# Fitting a three-helix minibinder to a Vibrio protein

One lysine stands out on this target, a hypothetical protein from Vibrio. It offers a binder two things: a long hydrocarbon stem to lean against and a positive tip to pair with.

The target sequence: MTFHTTRGNTMSDRQSVFREILTSYHAYADEPEKQRVMAVQSALEIIKADVAASGERKVYNIEQNMDKLSEYADAIQEALKKY

The starting minibinder, 63 residues long: QSISERLARQYLFDRVREGLERALGGMEVSDEFVAEARDLLLEVLSDRDIAIMMERPLEVAAQ

Backbone model:
Amino acid sequence: MTFHTTRGNTMSDRQSVFREILTSYHAYADEPEKQRVMAVQSALEIIKADVAASGERKVYNIEQNMDKLSEYADAIQEALKKY
Amino acid sequence: QSISERLARQYLFDRVREGLERALGGMEVSDEFVAEARDLLLEVLSDRDIAIMMERPLEVAAQ
């Protein structure tokens, strides 16, 4: 089954990152540092997408987003508590 | 790699490290993890974006 799903699709890669955290996050309930890293990695993917869409504001958005990275990770983890 | 690329990689590395250290407070943040996050952002930056970024860090490098 796995052989026919791998074609290097960028949309698949983005969905796979978010699917990974949604399915595996709670498996690390006894490793809170891993859970935090997963949330930070997910926040970085969101930041990449935001910067890519920013046009002429990309440099400003990188600085703003990096300053808020901890807040984004917090929000992701808060949302995951409800699953 | 050009001088501009080298300076931009260093500036971005420093900005990303600061954000990651704040977000992962109390945890070790490896240079490899910082570099991976930096490269993730570099994937969406054009040469023009890098030029704009380098104009700003020269004024702030003393901080």
């Amino acid at each position: 089954m796995t052989f026919h799903t791998t074609r290097g699709n960028t949309m698949s890669d983005r969905q796979s990152v978010f699917r990974e955290i949604l399915t595996s996050y709670h498996a690390y309930a006894d490793e809170p540092e891993k859970q935090r890293v997963m949330a930070v990695q997910s926040a970085l993917e969101i930041i990449k997408a935001d910067v890519a869409a920013s046009g002429e504001r990309k440099v400003y958005n990188i600085e703003q987003n990096m300053d808020k990275l901890s807040e984004y990770a917090d929000a992701i983890q808060e949302a995951l508590k409800k699953y | 790699q050009s001088i501009s690329e080298r300076l931009a990689r260093q500036y971005l590395f420093d900005r990303v490290r600061e954000g990651l250290e704040r977000a992962l407070g109390g945890m070790e943040v490896s240079d490899e993890f910082v570099a991976e996050a930096r490269d993730l952002l570099l994937e969406v930056l054009s040469d023009r974006d890098i030029a704009i970024m380098m104009e700003r860090p020269l004024e702030v490098a003393a901080q």

That lysine is target K48, and it faces the binder's helix 2. Helix 1 lies along the target's hydrophobic I62, M66 and L69, while helix 3 covers target K58, V59 and Y60.

All structures and changes in binding here are computed, not measured. Each mutant is built on the current lead, the best binder so far, and compared with it. Target residues are labelled as such, and all others belong to the binder.

## Helix 2 and the central lysine

What does L20G+E43F+V44E do to the starting design?

Result: Computed binding drops sharply. Originally, L20 rests on target L69, E43 forms a salt bridge with target K48, and V44 nestles against target K48, V51 and A52. The mutant cannot be placed reliably on the target. Removing a hydrophobic side chain, breaking a charge pair and burying an acid could each contribute.

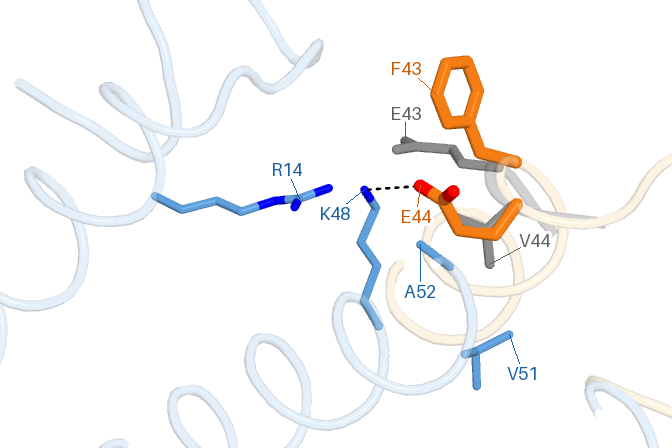
V44E and E43F near target K48, V51 and A52, with old side chains gray, new ones orange and target residues blue. The close-ups each come from a single predicted structure, whose polar contacts are dashed; a bond that most other predictions lack is treated as absent in the text.

How does A37S+L41K fare?

Result: It is predicted to diminish binding greatly. In the current lead, A37 touches target L44, while L41 grazes target I47, K48, I62 and M66. No dependable bound structure emerges for the mutant, but a lysine would plausibly be unwelcome among greasy side chains and another positive charge.

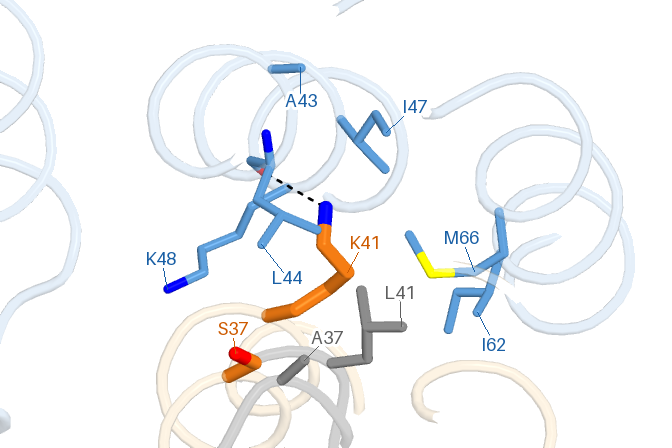
L41K and A37S beside target L44, I47, K48, I62 and M66.

## The hydrophobic stretch from target V59 to L69

What happens when M53A shortens a side chain on helix 3?

Result: Computed binding goes up, and this mutant becomes the current lead. Alanine keeps methionine's contact with target V59, while L41 gains packing against target I62 and L45 against target V59. The smaller residue may let the surrounding surfaces settle together.

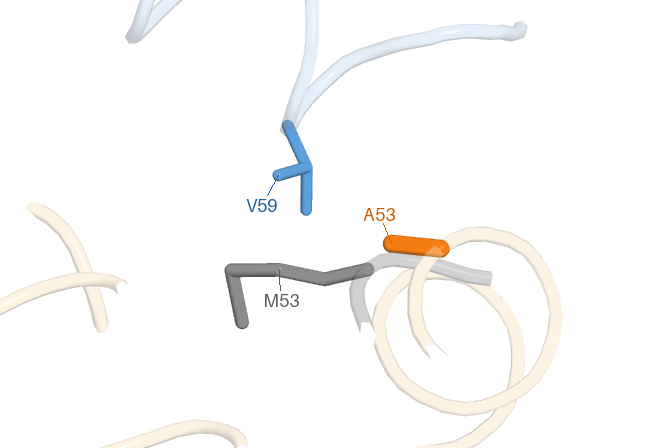
M53A next to target V59.

What about G19M, which adds a side chain to helix 1?

Result: This is expected to reduce affinity substantially. Glycine only skims target M66 and L69, whereas methionine presses on both. Although L45 picks up target V51, it loses target V59, and L20 and L41 lose target L69 and K48, respectively. The added bulk seems to make its contacts at its neighbours' expense.

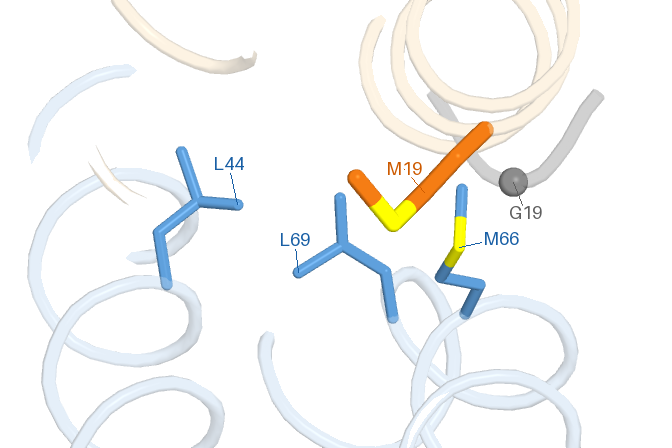
G19M with target L44, M66 and L69.

How does the loop after helix 2 respond to L45W?

Result: Predicted binding goes down. Leucine lies against target K58, V59 and I62. Tryptophan keeps only the last of these and adds target V51. Nearby, L41 shifts from target I62 to target M66, and D49 from target K58 to target V59, suggesting that the large ring disturbs a corner that leucine fits.

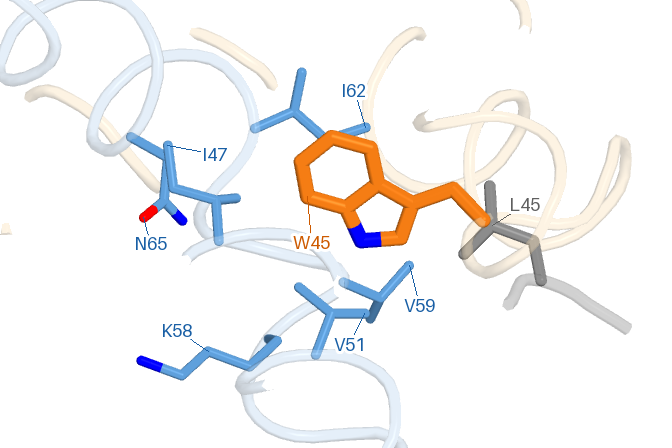
L45W among target V51, K58, V59 and I62.

## Helix 2 and the target's N-terminal segment

What is the effect of L40F+M54A?

Result: The pair is predicted to boost binding and joins M53A in the current lead. On helix 2, F40 keeps leucine's contacts with target L44, E45 and K48 and also reaches target F3, a natural partner for an aromatic ring. Position 54 has no stable contact before or after. Elsewhere, I52 meets target V59 and R56 pairs with target E63, while F33 leaves target Q41 and L45 leaves target V59. Neither mutation can be credited alone.

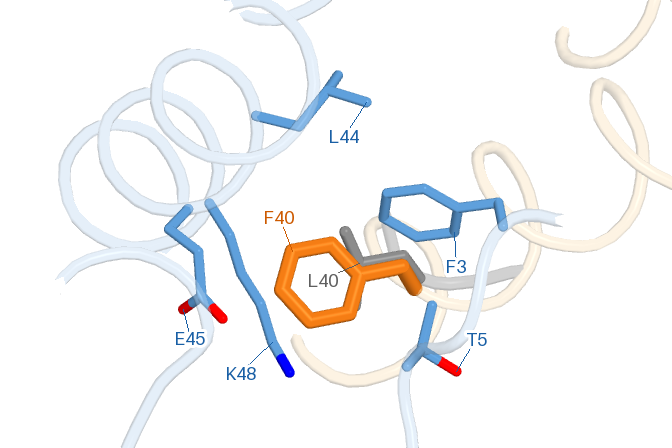
L40F with target F3, L44, E45 and K48.

Where does V16F+F33I take the design?

Result: Computed binding falls steeply. Beforehand, V16 on helix 1 sits against target M66, and F33 on helix 2 against target F3. The mutant's placement is too uncertain to read contacts from. Both positions stay hydrophobic, so size or shape is the likelier problem.

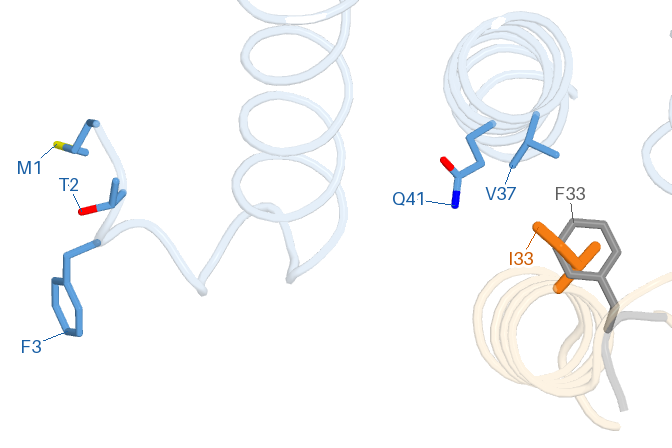
F33I near target F3, V37 and Q41.

What comes of F33Y+E36A+A54R?

Result: The combination is expected to reduce affinity. F33 and E36 both touch target F3 in the current lead. Afterwards, Y33 hydrogen-bonds to target Q41 instead, and neither A36 nor R54 has a lasting partner. V44 loses its backbone hydrogen bond to target K58, I52 leaves target V59, and R56 approaches the like-charged target R57. These costs may outweigh the new bond.

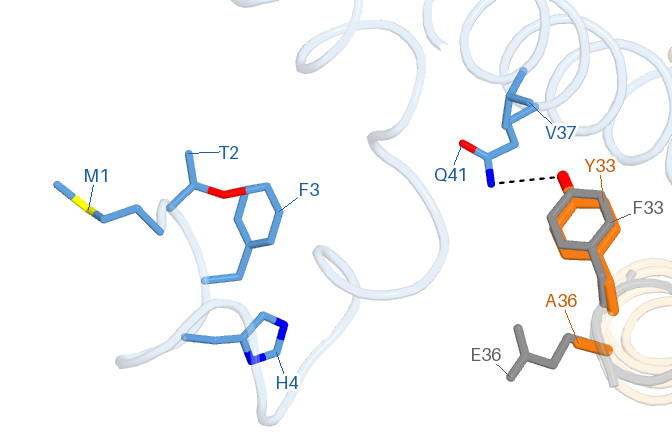
F33Y and E36A near target F3, H4 and Q41.

Does R22K+S30K+F40H shift the balance?

Result: Predicted binding is about the same, so the current lead stays. H40 gives up phenylalanine's packing on target F3 and L44 but hydrogen-bonds to target E45 and K48, perhaps an even trade. On helix 1, K22 bonds to the backbone of target D67, a residue that arginine only brushed. Loop position 30 remains unengaged.

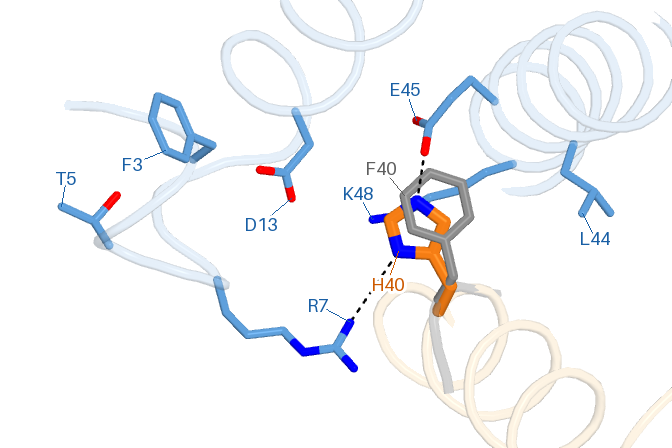
F40H beside target F3, L44, E45 and K48.

And F33W+F40T, which enlarges one ring and removes another?

Result: Computed binding hardly moves, and the pair is not kept. W33 exchanges target F3 for target Q41 and L44. T40 retains only target K48 among its old partners but, like E36, now hydrogen-bonds to target N9. E43 loses its salt bridge to target K48. This edge of the interface seems to allow several comparable arrangements.

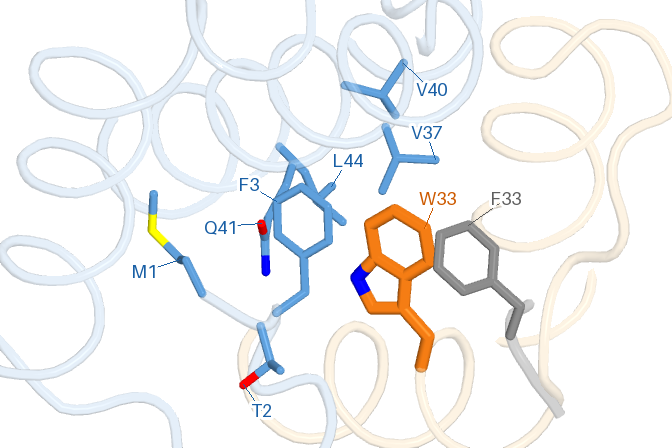
F33W with target F3, Q41 and L44.

## Around target L44 and the binder's outer surface

What does S4R+A37Q+E55Q bring?

Result: It is expected to enhance affinity, and all three mutations enter the current lead. Alanine at 37 scarcely reaches target F3 and L44, whereas the longer glutamine rests on that leucine. F33 also regains target Q41. Positions 4 and 55 make no persistent target contact in either form, but their mutations make the binder more positive and could share in the gain.

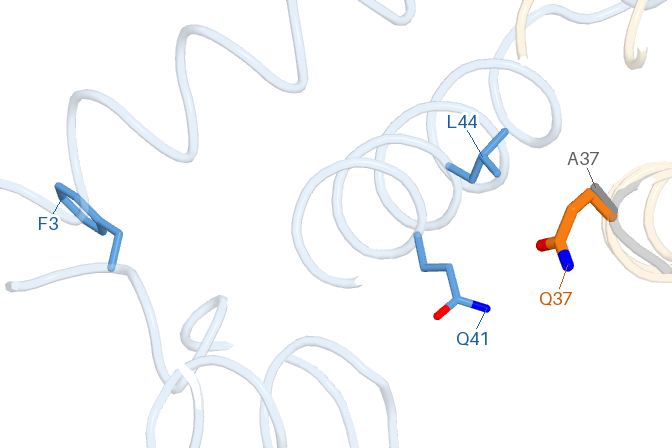
A37Q near target F3, Q41 and L44.

How does V16I+Q37A compare?

Result: Computed binding goes down. I16 touches target M66 as valine did, while A37 largely lets go of target L44, which F40 picks up. F33 loses target Q41, and both I52 and R56 lose target V59. Extra bulk at 16, shorter reach at 37, or both may be responsible.

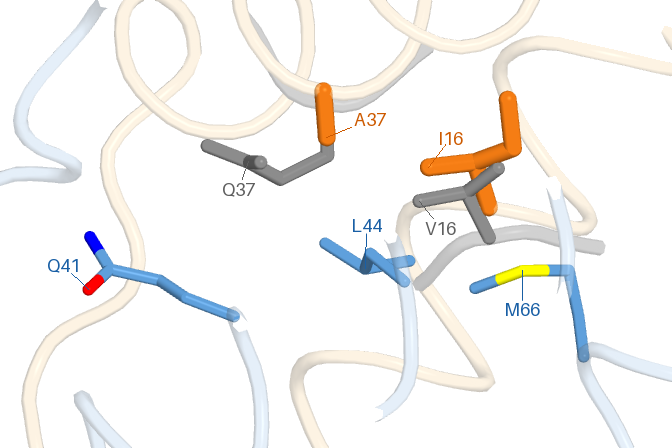
Q37A and V16I with target Q41, L44 and M66.

Does I3E, near the start of helix 1, matter?

Result: Predicted affinity is essentially unchanged, and the current lead stands. Neither isoleucine nor glutamate holds a contact with the target, which probably explains why such different chemistry is tolerated.

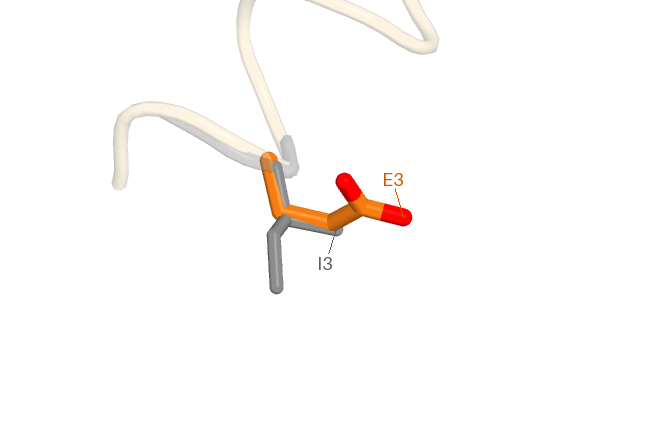
I3E, with no target residue close enough to be drawn.

## From target V51 to E63

What follows from M27H+V44L+I52W?

Result: The trio is predicted to diminish binding severely. In the first loop, H27 keeps methionine's contact with target E33. L44 on the binder still meets target V51 and A52 but loses valine's packing on target K48 and the backbone hydrogen bond to target K58. W52 only grazes target V59, where isoleucine sat firmly. The larger side chains at 44 and 52 may not fit these spots.

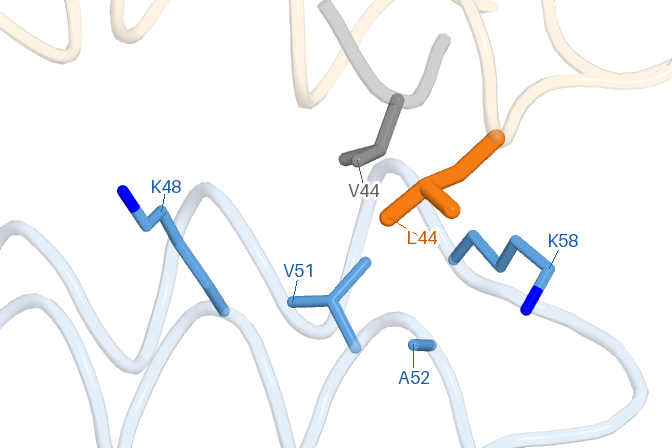
V44L among target K48, V51, A52 and K58.

How does the interface take Y11F+D49R+I52L?

Result: Computed binding goes down by a wide margin. Lacking tyrosine's hydroxyl, F11 on helix 1 touches target V59 and E63 but cannot hydrogen-bond to the glutamate. On helix 3, R49 loses aspartate's contact with target K58, possibly through charge repulsion, and L52 slips off target V59. The salt bridge from R56 to target E63 and the backbone bond from V44 to target K58 also disappear.

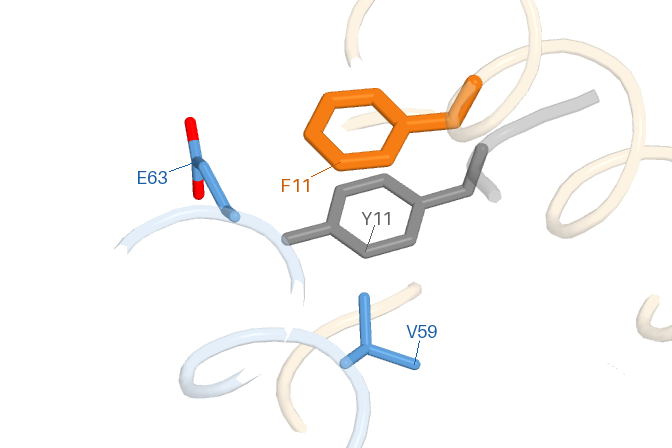
Y11F near target V59 and E63, with the old binder laid onto the new pose.

## Around target V40, Q41 and M66

What difference does F33Y+Q37A+P57Y make?

Result: Expected affinity stays roughly level, and nothing is carried forward. Position 33 moves from target Q41 to target M1, T2 and F3, and position 37 from target L44 to target F3. E36 and F40 also gather on that ring, while position 57 stays out of contact. The new packing may offset the old, so Q37 does not appear essential.

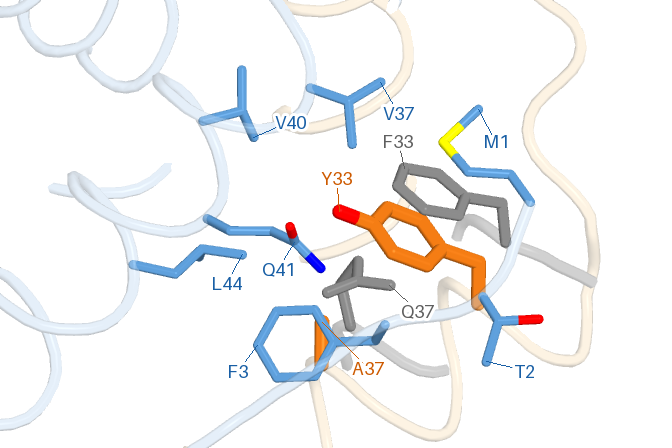
F33Y and Q37A with target M1, T2, F3, Q41 and L44.

What happens with V16L+L20Y+I52S?

Result: A large loss of binding is predicted. L16 stays on target M66, but Y20 lies against target V40 instead of leucine's partner, target L69. The small, polar S52 hardly reaches target V59, which isoleucine covered. Weakened hydrophobic packing on both helix 1 and helix 3 is a plausible cause.

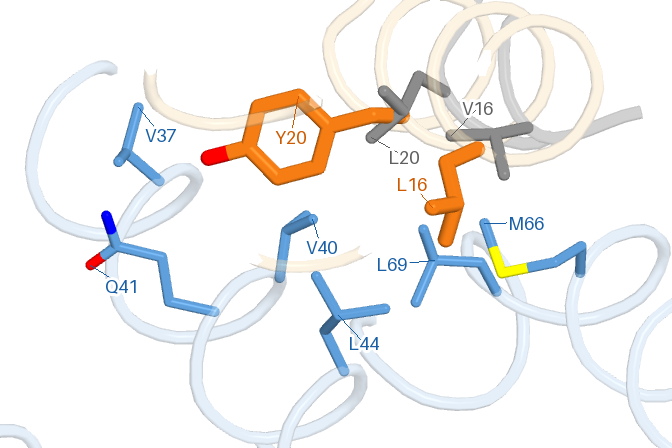
L20Y and V16L near target V40, M66 and L69.

How do the larger side chains of G19L+A53W play out?

Result: They are expected to reduce affinity markedly. L19 presses on target M66, which glycine only skimmed, and W53 lands on target I62 and E63 instead of alanine's partner, target V59. Meanwhile, L12 loses target I62 and L41 loses target K48. As with G19M, bulk appears to displace existing packing.

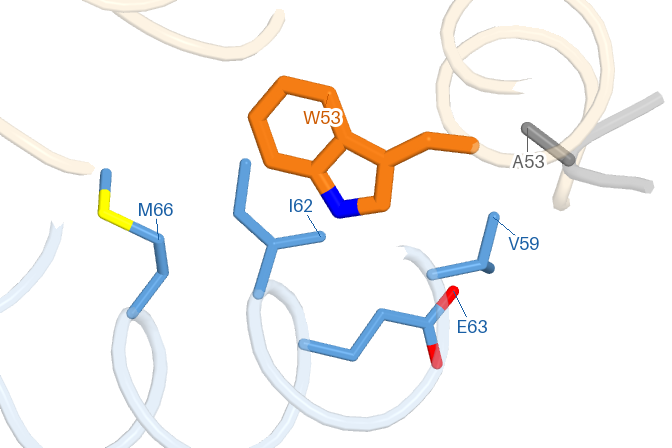
A53W beside target V59, I62, E63 and M66.

## The interface as a whole

The best design carries S4R+A37Q+L40F+M53A+M54A+E55Q and is predicted to bind far better than the starting minibinder.

Its sequence: QSIRERLARQYLFDRVREGLERALGGMEVSDEFVAEQRDFLLEVLSDRDIAIAAQRPLEVAAQ

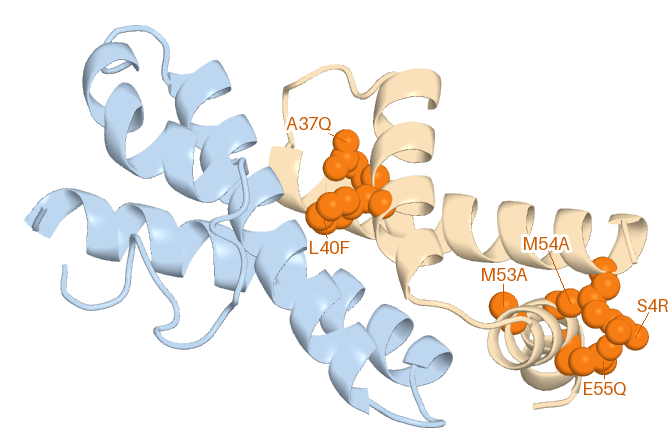
The final complex, with the target pale blue, the binder pale orange and side chains that differ from the start as orange spheres.

The predictions favor a core of modest aliphatic side chains. L12, V16 and L20 follow target I62, M66 and L69, and L24 covers target R36, V37 and V40. L41, V44 and L45 fill the region between target K48 and I62, while I52 and A53 meet target V59. Small residues are preferred at 19 and 53, and leucine over tryptophan at 45. Single mutations support those three preferences, whereas the rest are inferred from combinations and modelled contacts.

Around that core, the favored design pairs Y11 and R56 with target E63, E43 with target K48, and R48 with target E56. It also keeps D49 beside target K58 and a backbone hydrogen bond from V44 to the same lysine. Positions 33, 37 and 40 allow more choice: an aromatic at 33, glutamine or alanine at 37, and phenylalanine or a hydrogen-bonding residue at 40 each hold up in some combination.

The predictions argue against bulk at 19, 45 and 53 and, less directly, against enlarging V16 or V44, replacing L20 or I52, putting charge at 41 or 44, or stripping away the polar partners of target K58 and E63. On this surface, they favor new contacts that leave the core packing in place.